# Mutating a minibinder against thymidylate kinase

The target is thymidylate kinase from Hymenoptera.

Target sequence: MYKRGALIVLEGCDRAGKSTQVKMLMNALNDLQIPAKARAFPNRKTPVGTILNSFLSKEINVPPEAAHLLFSANRWECKEDMEKTLRSGTTLVIDRYAASGTVYTAANTGRSLSWCQQADLGLPKPDCVVFLKVSKQQQELRGDWGKERFEHDEFQQRVNVNYEKLRDDTWLIVNADQDESAVHAEILQKTLSIIQEVQYRSIELLGD

Starting binder sequence: DDEDEPFNPQDAWLIAQLEAALGSMGLDDNDDGWDDYDGEPETEEDRKLRRKFKEKRKRLRRKYRRSLQ

Structure prediction before any mutation:
């Protein structure tokens, strides 16, 4: 019996295998008959999501700070549904969340991490942030991005620095240079532990 | 005309946001199929949006490649 599900967030660059790990985790939770749903941000299917789609395709242009606030608003559109899902006993596995919003805007604008975090204060706090780290060499070997993408590394280096500044002792740091099954095993073990740990605790909020 | 402008930090940020959006659609560049994390089939509207994002990403990648020369 679950009083509430856990809020599990995966963070890290795309070449760290984040989406693959979400799918593997979801399959494992389903096999264990643990109620779980996966979500991702940005959420394309909300009113703000529609605006974000136009921005991402460059049909409209907005200043970086406005885009940041729209990405945050997109998360706020989902707060009530997220809380209802958690309260029903269903675990949420989220591909990118508040930490992504903070680190990417700070890298883009040079604004402080504190400024970038303000808009998300009051959203549900992750019970665990799984931060997937991959070496630069391994990232270049993975996927179809090619060396061109990785060579934009000045921006990505700033993003990585921001993640390191933002992480705390409650994050699970996973070495994604391991093969996918070893990464999955670490994430699953932690996820199962967190689900049991938090089920009788109230949902916490960012900024508390 | 925006392809004639220098590649800038906002372009890099936009590429990153496009990658995040495309990743949340459950597909990489090597896969024509679409499936979200909940297993729902891709709608025609989703398919059109994915094509727009991929096209924009390609234009920005080309802009970056030109900036290296």
């Amino acid at each position: 019996m679950y009083k509430r599900g856990a809020l599990i967030v995966l963070e890290g660059c795309d070449r760290a295998g984040k989406s693959t790990q979400v799918k593997m985790l979801m399959n494992a939770l389903n096999d264990l008959q643990i109620p779980a749903k996966a979500r991702a941000f940005p959420n394309r299917k909300t009113p703000v999501g529609t605006i974000l789609n136009s921005f991402l395709s460059k049909e409209i242009n907005v200043p970086p700070e406005a885009a940041h606030l729209l990405f945050s608003a997109n998360r706020w559109e989902c707060k009530e549904d997220m809380e209802k899902t958690l309260r029903s006993g269903t675990t949420l596995v989220i591909d990118r969340y508040a930490a992504s919003g903070t680190v990417y805007t700070a890298a883009n604008t040079g604004r402080s991490l504190s400024w970038c975090q303000q808009a998300d204060l009051g959203l549900p706090k992750p019970d665990c942030v799984v931060f997937l780290k991959v070496s630069k060499q391994q990232q270049e070997l993975r996927g179809d991005w090619g060396k061109e993408r990785f060579e934009h590394d000045e921006f990505q280096q700033r993003v990585n620095v921001n993640y390191e500044k933002l992480r705390d002792d409650t994050w699970l740091i996973v070495n994604a240079d391991q093969d996918e099954s070893a990464v999955h095993a670490e994430i699953l073990q932690k996820t199962l532990s967190i689900i049991q740990e938090v089920q009788y605790r109230s949902i916490e909020l960012l900024g508390d | 005309d925006d392809e004639d402008e220098p590649f800038n930090p906002q372009d890099a940020w936009l590429i990153a946001q496009l990658e995040a959006a495309l990743g949340s659609m459950g597909l990489d560049d090597n896969d024509d199929g679409w499936d979200d994390y909940d297993g729902e089939p891709e709608t025609e509207e989703d398919r059109k949006l994915r094509r727009k994002f991929k096209e924009k990403r390609k234009r920005l990648r080309r802009k970056y490649r030109r900036s290296l020369q």

Every structure and binding effect described here is computed, not measured.

## 1. D38T

Binder loop residue D38 forms a salt bridge with target R39. Might D38T make this a weaker binder?

Not weaker; it is predicted to be stronger, in fact, and becomes the running best. Threonine gives up the salt bridge and only grazes target A38 and R39, so the contacts do not explain the gain.

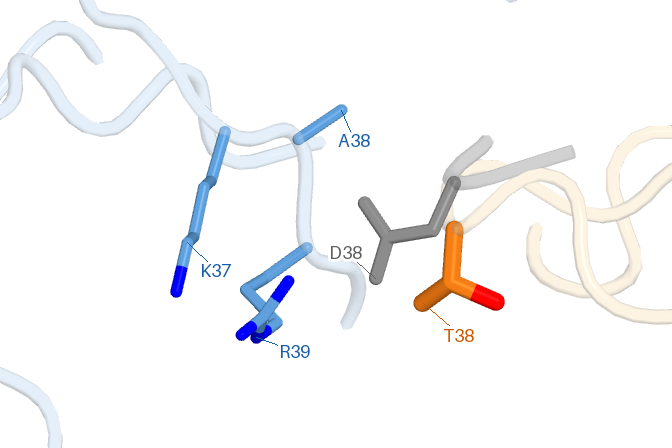
D38T beside target K37, A38 and R39, with the old side chain gray, the new one orange and target residues blue. These views use one predicted model apiece and draw its polar contacts as dashes; the description keeps to bonds found in a majority of the models.

## 2. Q17F and L68I

Binder Q17, in helix 1, rests against target F71, while binder L68, in helix 2, skims target E148. What do Q17F and L68I do to the interaction?

They loosen it greatly in the prediction, and neither is kept. No reliable bound arrangement emerges. Phenylalanine may be too bulky for the glutamine's place, though the two mutations are not tested apart.

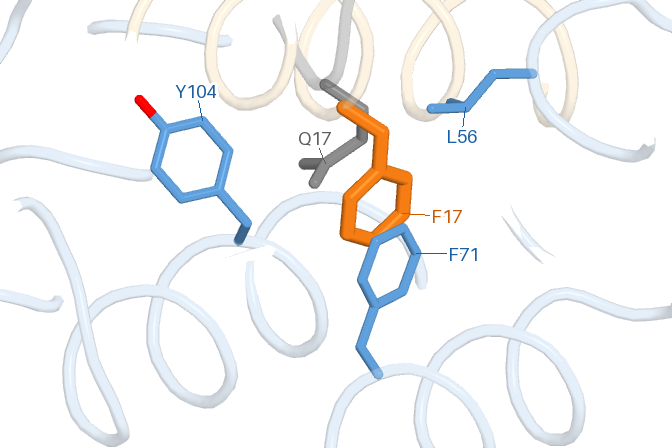
Q17F with target L56, F71 and Y104.

## 3. W13V

In binder helix 1, W13 nestles among target F55, A67, F71, Y104, N108 and F155. Could W13V weaken the interaction?

Yes, it is expected to weaken it severely, so tryptophan stays. The mutant cannot be placed on the target with confidence. Valine is probably much too small to fill this largely aromatic pocket.

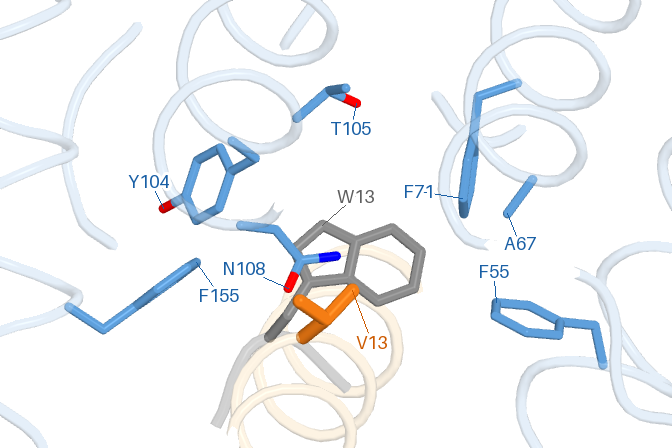
W13V, overlaid on the earlier pose, among target F55, F71, Y104 and F155.

## 4. Q10N and K56R

Binder Q10, in helix 1, brushes target V62, P64 and N108, and binder K56, in helix 2, lies against target K58. Which word fits binding with Q10N and K56R: stronger or weaker?

Stronger, by a wide predicted margin, and both join D38T in the running best. N10 hydrogen-bonds to target N108. R56 keeps the contact with target K58 and hydrogen-bonds to the backbone of target F55 and L56. Binder D35 and Y64 also gain contacts with target K23 and F150, respectively. The shorter amide may sit better, and arginine offers several donors to backbone carbonyls, but neither mutation can take sole credit.

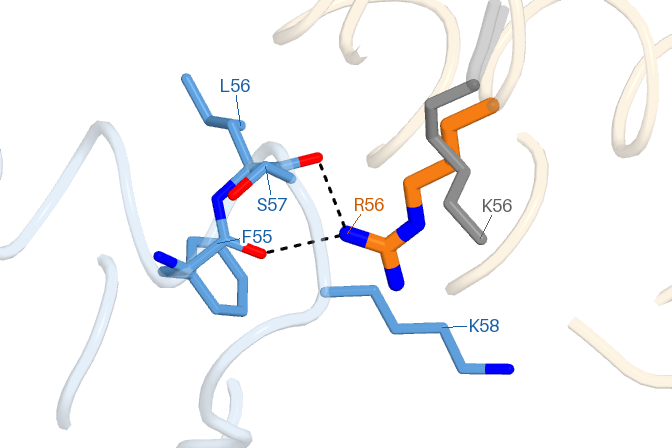
K56R with target F55, L56, S57 and K58.

## 5. D2V and L14I

Binder loop residue D2 just reaches target K58, and L14 in binder helix 1 leans on target F55. Would D2V with L14I make binding worse or better?

Worse, as modelled, so both are dropped. The new side chains keep the same partners, but binder D35 loses target K23. Isoleucine's branching near the backbone might disturb the helix's fit, although the contacts offer little explanation.

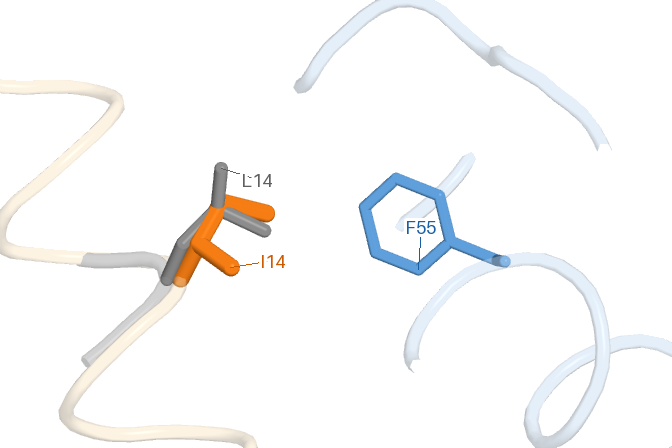
L14I beside target F55.

## 6. A16K

A16, in binder helix 1, sits against target Y104. Does A16K make this a weaker binder?

Yes, a far weaker one by prediction, and alanine stays. Lysine still meets target Y104 and adds a hydrogen bond to target Q156, but the binder shifts and its W34 leaves target R44. The site probably lacks room for a long side chain.

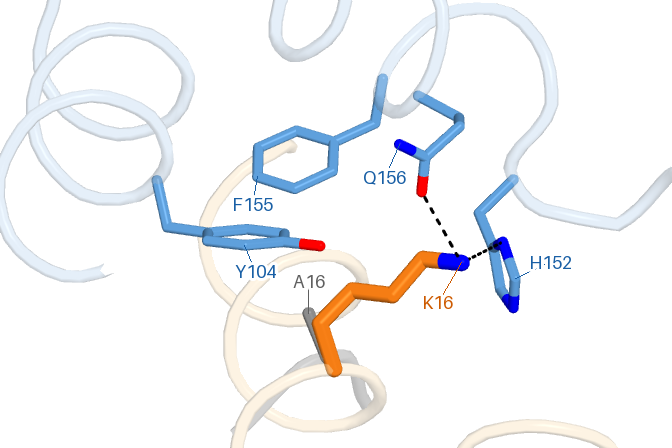
A16K with target Y104, H152, F155 and Q156.

## 7. G26A and R65Y

Binder loop residue G26 grazes target K23, while R65 in binder helix 2 has no consistent partner. How do G26A and R65Y affect the interaction?

They loosen the modelled interaction and are set aside. Y65 meets target G146 and hydrogen-bonds to the backbone of target K147. However, A26 makes no lasting contact, and binder W34 and D35 lose target R44 and K23. The loop may need glycine's flexibility, though either mutation could be responsible.

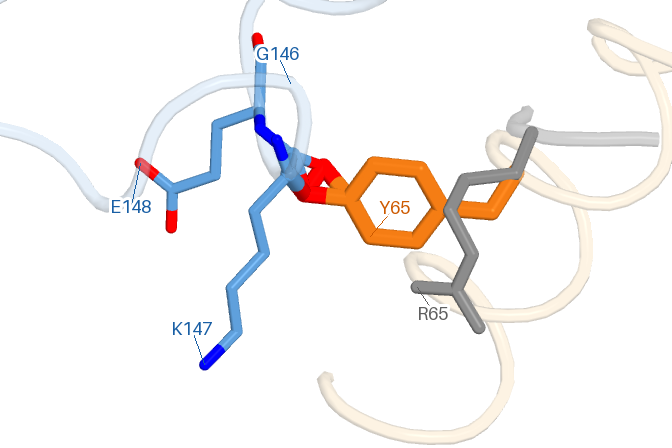
R65Y with target G146, K147 and E148.

## 8. N10H and L18V

In binder helix 1, N10 hydrogen-bonds to target N108 and L18 presses against target L56. Could N10H with L18V weaken the interaction?

Yes, predicted binding falls sharply, and the running best stands. Histidine keeps the hydrogen bond and reaches target P64, but valine scarcely meets target L56. Binder R56 gains packing against target L56 and S57, while binder W34, D35 and Y64 lose contacts. Valine's shorter reach is a plausible cause, as is histidine's bulk.

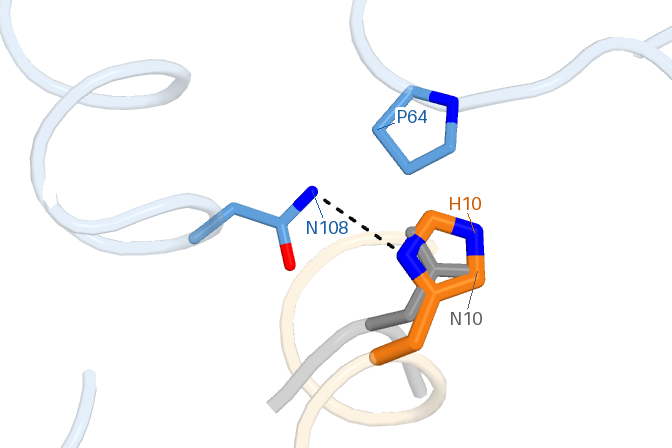
N10H with target P64 and N108.

## 9. D2L and S24D

Binder loop residue D2 skims target K58, and S24 in binder helix 1 lightly touches target A40 and P42. Is binding stronger or weaker with D2L and S24D?

Weaker, according to the prediction, so neither carries forward. L2 remains marginal. D24 contacts target S19 and hydrogen-bonds to its backbone, but lies near the negative target D14. Binder D35 and Y64 also lose target K23 and F150. Charge repulsion may outweigh the new bond.

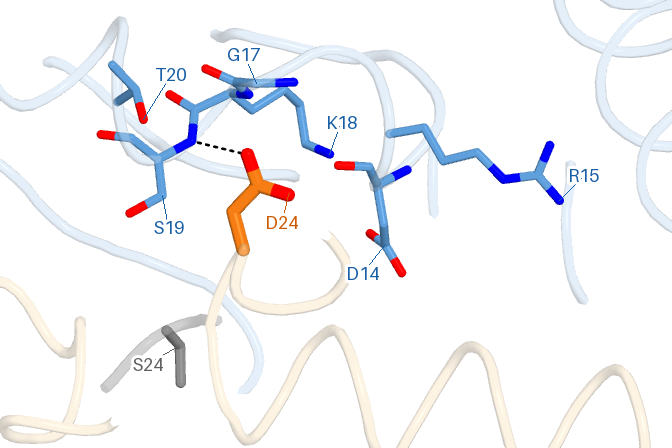
S24D near target D14 and S19, with the old binder overlaid on the new pose.

## 10. G26D

The binder's loop residue G26 makes only a glancing contact with target K23. Hypothetically, would G26D make binding worse or better?

Much worse, as computed, and glycine stays. Aspartate finds no stable partner, and the binder moves. Its W34 and D36 lose target R44, and its D35 loses target K23. Together with the mutant carrying G26A, this suggests that the loop needs a backbone shape most easily adopted by glycine.

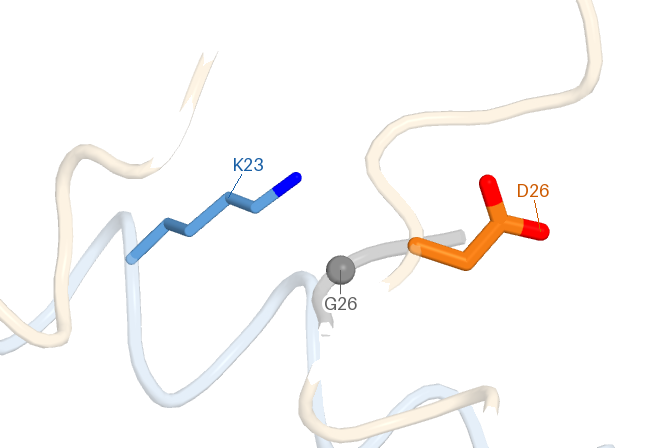
G26D beside target K23.

## 11. W13Y and R61I

W13 in binder helix 1 fills the target's aromatic pocket, while R61 in binder helix 2 has no regular contact. Might W13Y with R61I give a weaker binder?

Yes, a weaker one is predicted, and both are discarded. Tyrosine retains target Y104, N108 and F155 but loses packing with F55, A67 and F71. Binder I61 and P9 pick up target E148 and N108, while binder W34 and D35 lose their contacts. The smaller ring probably fills only part of the pocket, though R61I may contribute.

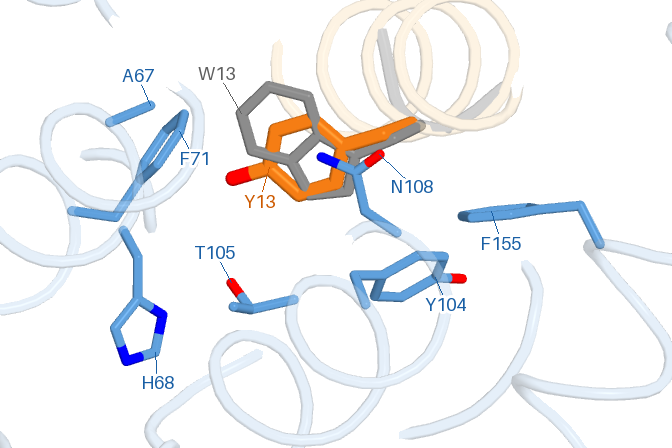
W13Y among target A67, F71, Y104, N108 and F155.

## 12. E19I

In binder helix 1, E19 lies close to target D14 and E151, which share its negative charge. What does E19I do to the interaction?

It loosens the predicted interaction drastically, so glutamate stays. The mutant has no dependable placement on the target. Removing an apparent repulsion might have been expected to help, and the contacts do not explain the result.

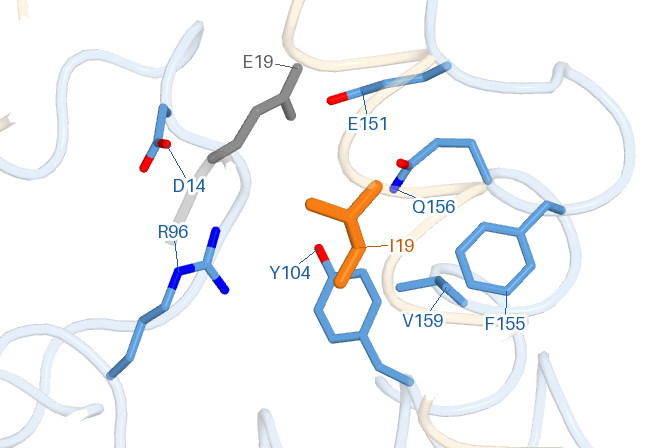
E19I, overlaid on the earlier pose, near target D14, R96, Y104 and E151.

## 13. P9Q and W34F

P9 in binder helix 1 brushes target N108, F155 and R158, and binder loop residue W34 rests on target R44. Could P9Q with W34F weaken the interaction?

Unlikely; it is expected to stay similar, and the running best is unchanged. Q9 hydrogen-bonds to target R158 and the backbone of target N108, and binder A12 and S24 gain contacts. Meanwhile F34 lets go of target R44, and binder D35 and Y37 lose target K23. Gains and losses may cancel.

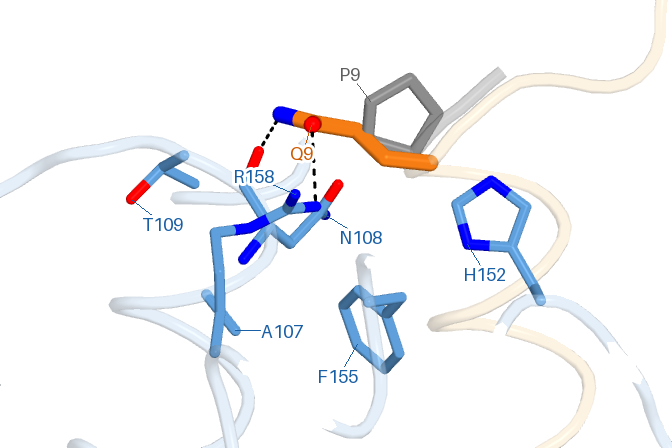
P9Q with target N108, F155 and R158.

## 14. F53L and R61Q

In binder helix 2, F53 covers target N53, L56 and S57, while binder R61 has no settled partner. Do F53L and R61Q make binding stronger or weaker?

Neither; it is computed to be about equal, and the pair is not adopted. Leucine keeps target L56 and S57 but loses N53, Q61 stays unengaged, and binder Y37 loses target K23. A smaller hydrophobic side chain seems sufficient for this patch.

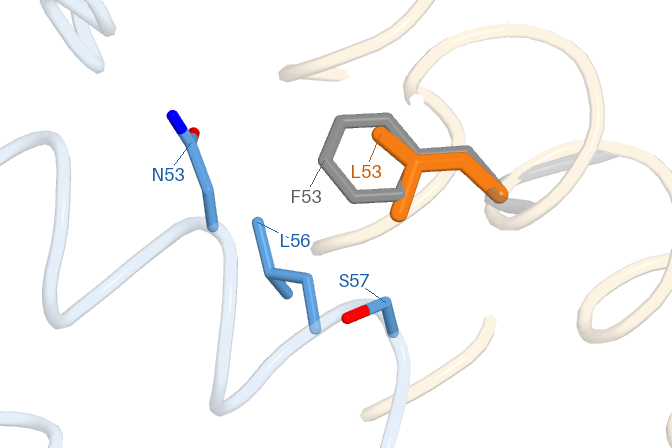
F53L with target N53, L56 and S57.

## 15. F53K and R61N

Binder helix 2 still has R61 free and F53 against target N53, L56 and S57. Would F53K with R61N make binding worse or better?

Far worse in the prediction, and no trustworthy complex emerges. Since the mutant carrying the similar R61Q holds up, the likelier cause is a charge replacing hydrophobic packing at binder position 53, though that mutation is not isolated.

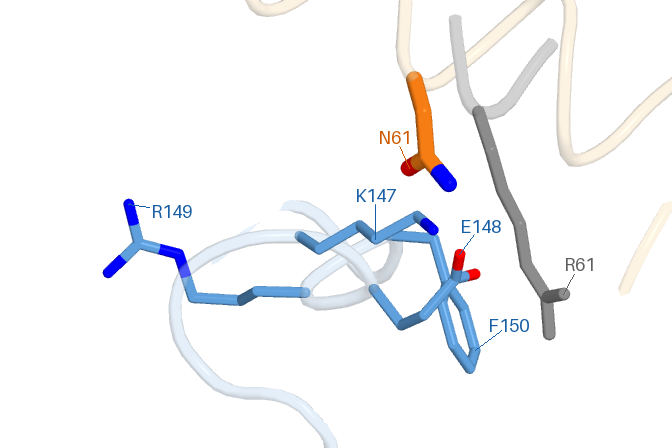
R61N, overlaid on the earlier pose, near target K147, E148, R149 and F150.

## Which design ranks highest?

Mutant 4, carrying Q10N, D38T and K56R, is the overall best. It is predicted to bind far better than the start, with a confidently modelled interface.

Its sequence: DDEDEPFNPNDAWLIAQLEAALGSMGLDDNDDGWDDYTGEPETEEDRKLRRKFKERRKRLRRKYRRSLQ

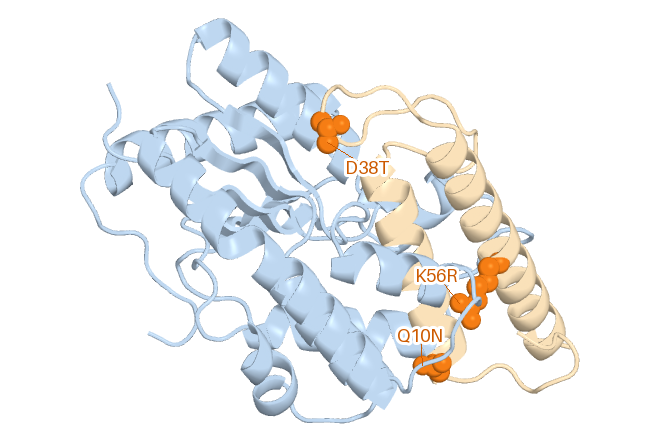
The final complex, with the target pale blue, the binder pale orange and the side chains changed by Q10N, D38T and K56R as orange spheres.

## What does this target want from a binder?

In binder helix 1, the predictions favor a large aromatic, W13, in the pocket lined by target F55, F71, Y104 and F155. They also favor a small A16 and keeping E19, despite its acidic neighbors. Paired mutations suggest retaining binder L14, Q17 and L18 against target F55, F71 and L56, respectively.

Binder N10 and R56 are favored as a pair, hydrogen-bonding to target N108 and the backbone of target F55 and L56. Binder position 53 appears to need a hydrophobic side chain, either phenylalanine or leucine. In the binder's loop, the predictions prefer G26 and T38. The best model also has binder Y37 hydrogen-bonded to target D95, binder D36 and D46 paired with target R44, and binder K52 paired with target E59.

On the binder, the predictions argue against shrinking W13, putting a long side chain at 16 or replacing G26, and more tentatively against a charge at 53 or an acid at 24. An added hydrogen bond is no assurance of better predicted binding when contacts elsewhere are lost.